# Editing a minibinder against ribosomal protein bL21

A tyrosine sits near the very start of bL21, a protein of the large ribosomal subunit, offering both an aromatic ring to pack against and a hydroxyl for hydrogen bonding. It is part of the site approached here by an 88-residue minibinder.

Target sequence: MSYAIFKHGGKQYKVVEGDIVLLDKMDKEPKALVELVEVLAVSKEGKLSCGKPFVNGAKIEAEVINEGRGKKVITFKKRRRKDSKTKRGFRRDFTRVRITKIVA

Starting binder: GEYEITPNVFLNKENGTISVIVLFTLKRGKEPETEAFEYPLSEYPSLRDIFEAVRRLVDKFREKGFSEETLERAFEEARRKILEKLNQ

Predicted starting complex, target first:
Amino acid sequence: MSYAIFKHGGKQYKVVEGDIVLLDKMDKEPKALVELVEVLAVSKEGKLSCGKPFVNGAKIEAEVINEGRGKKVITFKKRRRKDSKTKRGFRRDFTRVRITKIVA
Amino acid sequence: GEYEITPNVFLNKENGTISVIVLFTLKRGKEPETEAFEYPLSEYPSLRDIFEAVRRLVDKFREKGFSEETLERAFEEARRKILEKLNQ
């Protein structure tokens, strides 16, 4: 069994093959193949290898499923008050991908 | 110099055993370094088991000369991230 931890958009993700992950938007069409090369760590057959900072020769192959825009999330209060003026700044665009292969 | 330690915590399940993985980012200046550790637990680890494993992994940095204050801050950050993941 294998997993990898990679960096994308300033965030870190732990994945195994077959996982579906929402990444910061990459502006890719559905079915596009992408490679994630900023791999911070890989575990393969129970052995964990850590990069300095990236594991040489490692990459993660993924297939784009779709892209979207996250819902606005403003949850600091349940009560409605003066929130209606400018509440569009918390949307996050994403690219949903399926992890197809961890190459290490 | 002084380093900041920023942990991120993940779980992995393999052969019925859940492991805690902590990826530490050590930052001084512009080029961060990373170290990752995996600590095997059990099939159904408790929250306490997870926190104790994370504490042990953070405490490994004492040997590298980090202050107790830095280690405690790193542990509290990891604890907070674990709790945030459980509340989602």

The binder meets the target with three strands. The first lies along the target's Gln12 to Lys14, the second faces its Tyr3 and Leu40, and the third reaches its Tyr3, Leu48 and Gly51. All structures and binding effects described here come from prediction, with nothing measured in a laboratory. Each mutant is made from the best design so far and compared with it.

1. The first mutant changes Phe10 to Tyr and Leu23 to Met. Phe10 packs against the target's Ile5, Gln12, Tyr13 and Lys14, and Leu23 against its Gln12 and Leu40. The pair is predicted to be deleterious. Tyr10 hydrogen-bonds to Gln12 but loses Tyr13, while Met23 trades Gln12 for Ile5. The original nonpolar side chains may fit better, though neither edit can be blamed individually.

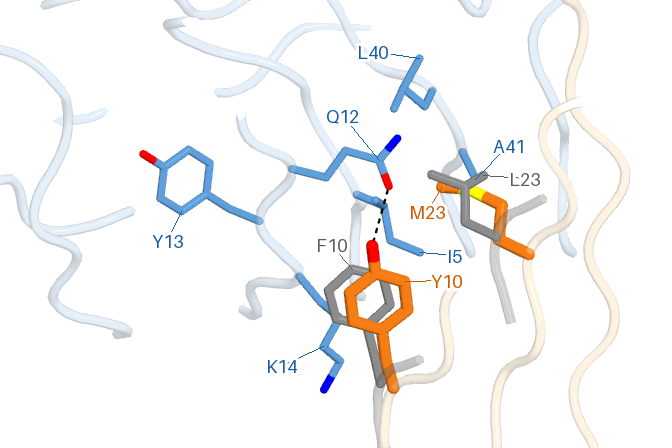
Phe10 to Tyr and Leu23 to Met near the target's Ile5, Gln12, Lys14 and Leu40, with old side chains gray, new ones orange and target residues blue. The close-ups each come from a single predicted structure, whose polar contacts are dashed; the discussion ignores those that don't recur across predictions.

2. Glu35, a third-strand residue that only grazes the target's Cys50, becomes Tyr. The edit is predicted to be neutral. The ring makes the same faint contact, suggesting that this position adds little to the interface.

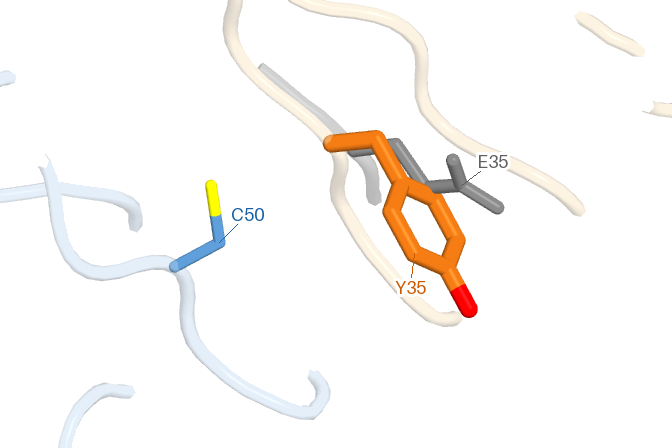
Glu35 to Tyr beside the target's Cys50.

3. Lys13 to Arg alters a first-strand residue with no lasting target contact. This is predicted to be beneficial, and Arg13 is carried forward. It merely brushes the target's Lys14. Farther away, the binder's Glu33 now packs against the target's Lys52, and Thr34 switches to a backbone-to-backbone hydrogen bond with the target's Gly51. Any benefit may therefore be indirect.

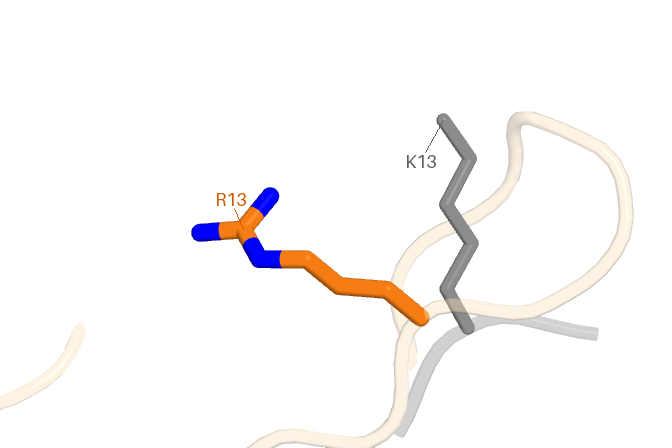
Lys13 to Arg, with no target residue close enough to draw.

4. Next comes Leu11 to Asn, at a position that hydrogen-bonds through its backbone to the target's Lys14. The predicted effect is neutral. The bond survives, as expected when the side chain takes no part in it. A salt bridge also appears between the binder's Glu33 and the target's Lys52, without evident benefit.

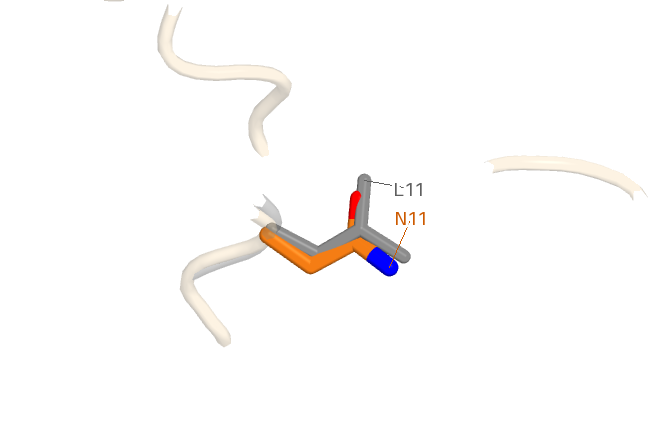
Leu11 to Asn, with no target residue in drawing range.

5. This mutant combines Asn12 to Gln with Glu38 to Leu. Both original residues pack against the target's Tyr3; Glu38 also hydrogen-bonds to it, and Asn12 packs and hydrogen-bonds with the target's Lys14. The combination is predicted to be strongly deleterious, and no reliable binding arrangement emerges. Leucine cannot replace glutamate's hydrogen bond, and the longer glutamine may be misplaced, so either could be responsible.

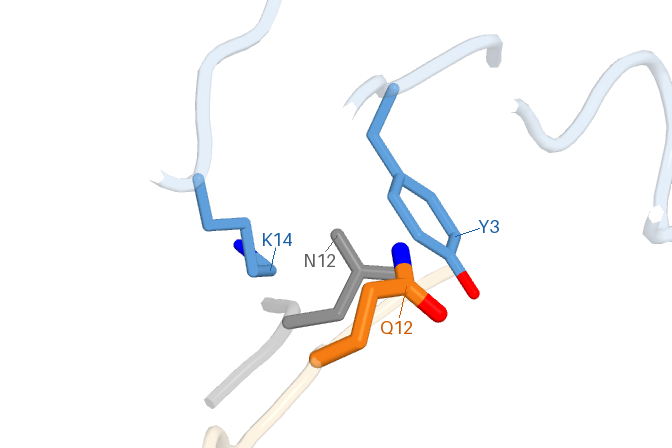
Asn12 to Gln with the target's Tyr3 and Lys14.

6. Three edits arrive together: Leu11 to Tyr, Glu14 to Leu and Glu35 to Lys. The old residues provide the backbone bond to the target's Lys14, packing on its Met1 and a light touch on its Cys50, respectively. The mutant is predicted to be deleterious. Those contacts all persist, but the binder's Ala36 loses the target's Leu48. The contacts do not reveal which edit is at fault.

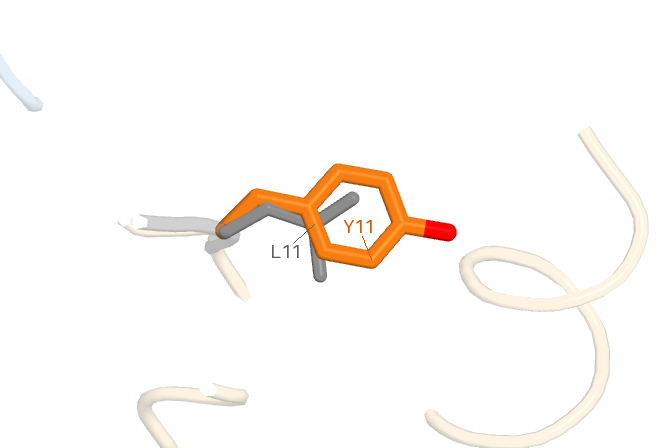
Leu11 to Tyr, with no target residue near enough to show.

7. Glu14, which rests against the target's Met1, changes to Val. The prediction is neutral. Valine hardly reaches Met1, while the binder's Thr34 gains a further hydrogen bond to the backbone of the target's Gly51. Close packing on Met1 appears dispensable.

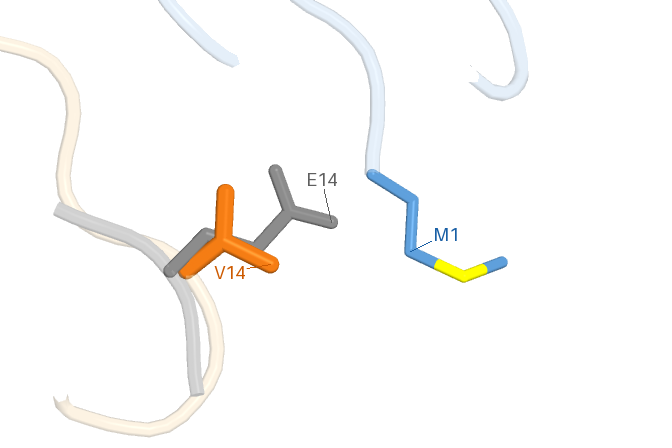
Glu14 to Val next to the target's Met1.

8. Asn12 to His is paired with Val58 to Ala. Asn12 lies against the target's Tyr3 and Lys14, hydrogen-bonding to the latter, whereas Val58 sits in the first helix without steady target contact. The pair is predicted to be beneficial, and both edits stay. His12 preserves asparagine's contacts, and the binder's Thr34 adds hydrogen bonds to the target backbone at Leu40 and Gly51. A flat, polar ring plausibly suits a spot needing both packing and hydrogen bonding, but Ala58 could also contribute.

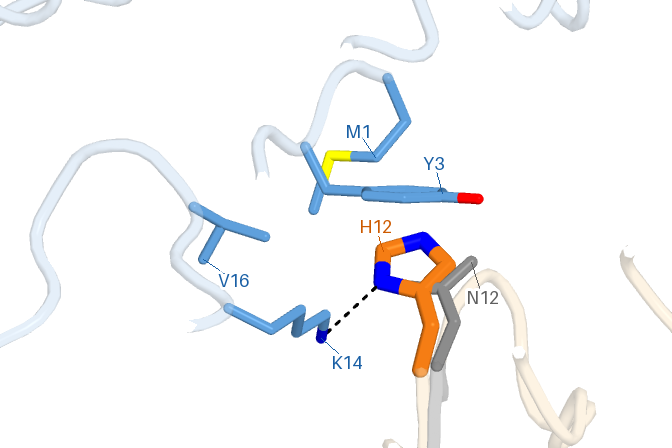
Asn12 to His among the target's Met1, Tyr3, Lys14 and Val16.

9. In the best design so far, second-strand Leu23 packs against the target's Ile5 and Leu40. Changing it to Tyr is predicted to be strongly deleterious. Tyr23 keeps only Leu40, the binder's Thr34 loses its bond to that residue's backbone, and Glu38 stops packing on the target's Tyr3. The large, polar-tipped ring probably fits this nonpolar patch poorly and disturbs the neighboring strand.

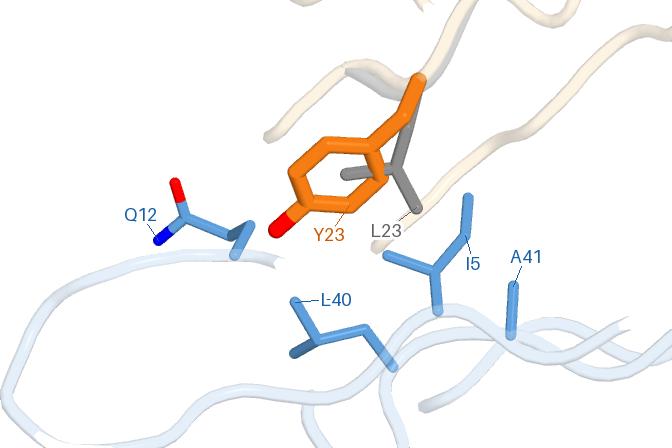
Leu23 to Tyr near the target's Ile5, Gln12, Leu40 and Ala41.

10. The edits here are Pro32 to Ala, Thr34 to Tyr and Thr70 to Leu. Pro32 skims the target's Lys52 and Pro53, Thr34 packs on its Leu40 and hydrogen-bonds to the backbone at Leu40 and Gly51, and Thr70, in the second helix, has no stable contact. Together they are predicted to be beneficial, and all three are kept. Tyr34 gives up threonine's side-chain bonds, retains the backbone pairing with Gly51, and packs on both Leu40 and Pro53. Ala32 and Leu70 add no contacts. A ring spanning two nonpolar residues is an appealing explanation, although that edit is never tested alone.

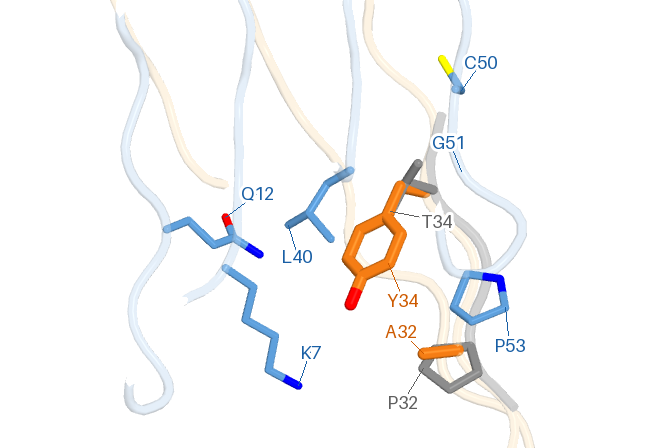
Thr34 to Tyr and Pro32 to Ala near the target's Leu40, Gly51 and Pro53.

11. Leu11 to Phe accompanies Ala36 to Arg. Leu11 supplies the backbone bond to the target's Lys14, and Ala36 nestles against its Leu48. The result is predicted to be strongly deleterious, with no dependable model of the complex. A long, charged arginine may not fit where a methyl group sat, though Phe11 could share the blame.

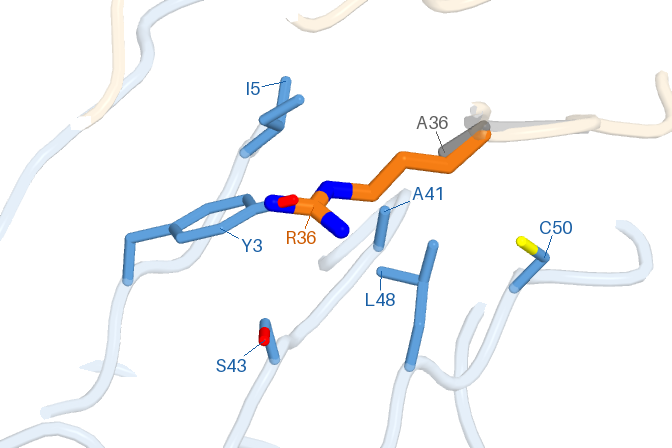
Ala36 to Arg, overlaid on the earlier design's pose, near the target's Tyr3, Ser43 and Leu48.

12. This mutant takes Glu14 to Tyr, Leu23 to Lys and Ala32 to Ile. The outgoing residues meet the target at Met1, at Ile5 and Leu40, and faintly at Lys52 and Pro53, respectively. The set is predicted to be strongly deleterious, leaving the binder's placement uncertain. Burying lysine's charge against a nonpolar patch is a likely cause, but the other edits cannot be excluded.

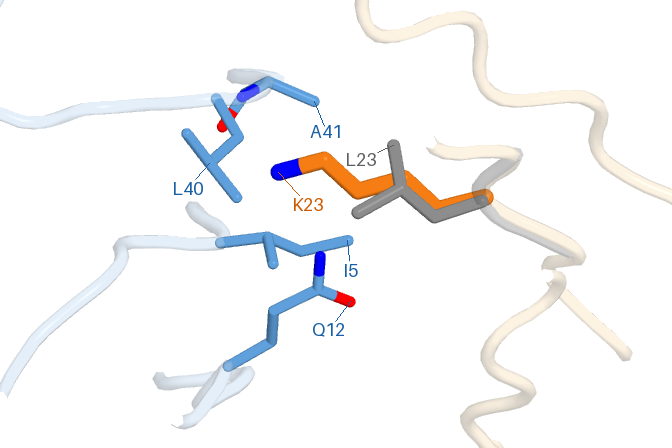
Leu23 to Lys, superimposed on the earlier design's pose, near the target's Ile5 and Leu40.

13. Leu23 to Pro comes with Phe37 to Ile. Leu23 covers the target's Ile5 and Leu40, while Phe37 scarcely reaches its Leu48. The predicted outcome is neutral. Pro23 only brushes the target's Ile5 and Gln12, and Ile37 makes no steady contact. The binder's Phe10, Ile21 and Ala32 gain packing, while Tyr34, Ala36 and Glu38 lose contacts. Position 23 seems to tolerate shrinking better than added bulk.

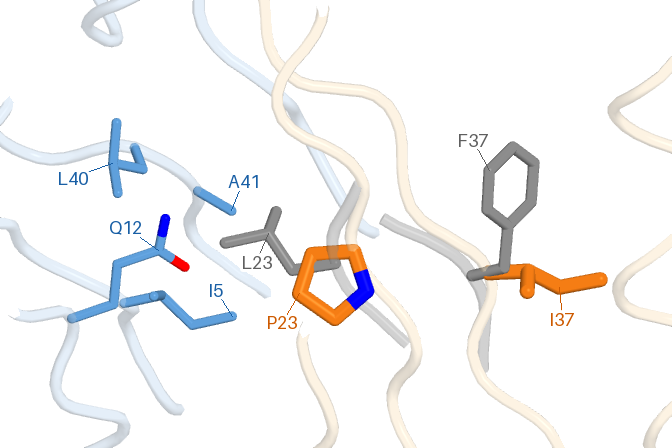
Leu23 to Pro and Phe37 to Ile, with the target's Ile5, Gln12 and Leu40.

14. Asn8 changes to Asp and Glu38 to Arg. Asn8 hydrogen-bonds to the target's Gln12; Glu38 by now hydrogen-bonds to its Tyr3 and Ser43 and packs on Tyr3 and Leu48. These edits are predicted to be strongly deleterious. Asp8 touches Gln12 without bonding, and Arg38 retains only Leu48. Losing Tyr3 may be central, since the other mutant lacking Glu38 also fares very poorly, but both carry a second edit.

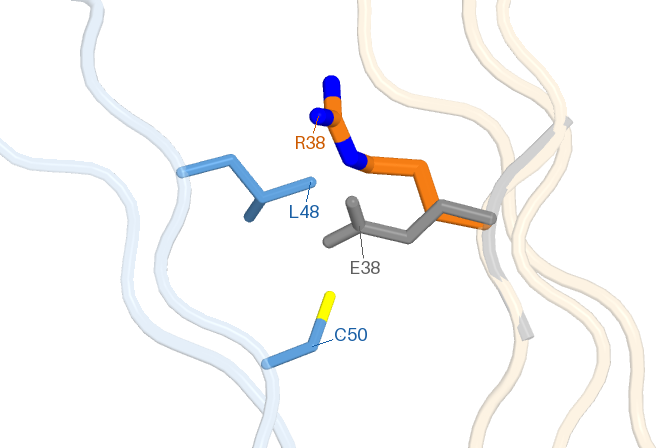
Glu38 to Arg near the target's Leu48 and Cys50, with the old binder laid onto the new pose.

15. Glu14 to Asp and Phe37 to Ala shorten residues that pack on the target's Met1 and graze its Leu48, respectively. The mutant is predicted to be neutral. Both new residues touch those partners lightly, and the binder's Ile21 gains the target's Lys14. Glu38 loses the target's Ser43 and Leu48 but holds Tyr3, perhaps its more important partner.

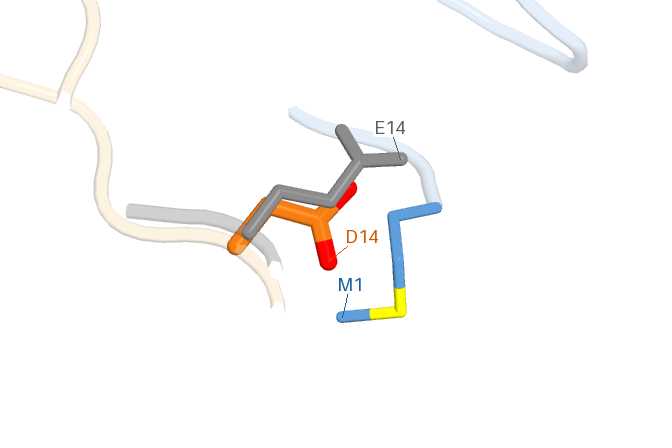
Glu14 to Asp beside the target's Met1.

16. Leu11 to Val joins Glu14 to His, at the positions that provide the backbone bond to the target's Lys14 and the packing on its Met1. This pair is predicted to be neutral. Val11 maintains the bond, His14 has no lasting contact, and Glu38 again lets go of the target's Ser43 and Leu48. None of the lost contacts appears essential.

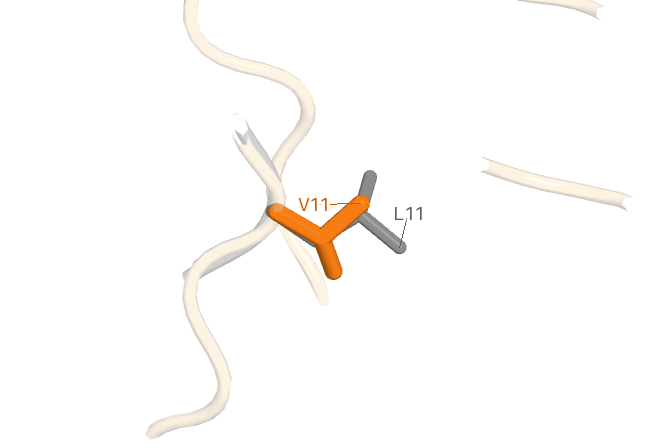
Leu11 to Val, with no target residue close enough to appear.

The best design overall is mutant 10, which carries Asn12 to His, Lys13 to Arg, Pro32 to Ala, Thr34 to Tyr, Val58 to Ala and Thr70 to Leu. It is predicted to be a large improvement on the start, with a confidently modelled interface.

Final binder: GEYEITPNVFLHRENGTISVIVLFTLKRGKEAEYEAFEYPLSEYPSLRDIFEAVRRLADKFREKGFSEELLERAFEEARRKILEKLNQ

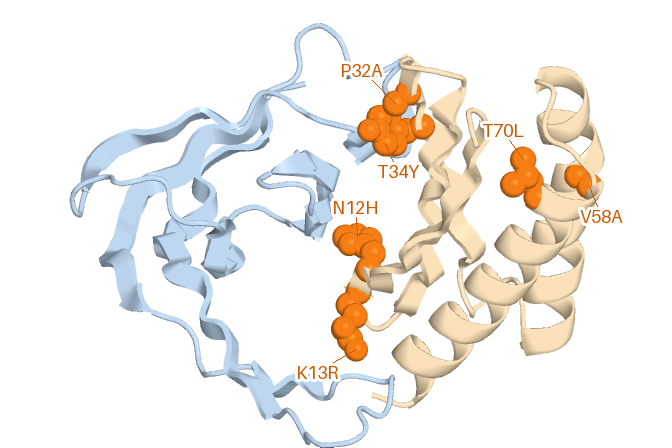
The final complex, with the target pale blue, the binder pale orange and side chains that differ from the start as orange spheres.

The predictions favor a binder that combines backbone hydrogen bonds, from position 11 to the target's Lys14 and from position 34 to its Gly51, with well-fitted side chains. Around the target's Tyr3, they favor a polar ring like His12, nonpolar Ile21 and a hydrogen-bond acceptor like Glu38. The target's Gln12 takes hydrogen bonds from the binder's Asn8 and Thr25. Its nonpolar surface is covered by the binder's Phe10 at Ile5, Leu23 at Ile5 and Leu40, aromatic Tyr34 at Leu40 and Pro53, and small Ala36 at Leu48. Arginine is preferred to lysine at binder position 13, while positions 14, 35 and 37 accept some variation.

The clearest thing to avoid is tyrosine at binder position 23. With less certainty, because the edits come in groups, the predictions also discourage lysine there, an aromatic ring at 11, arginine at 36 and giving up Glu38's hydrogen bond to the target's Tyr3.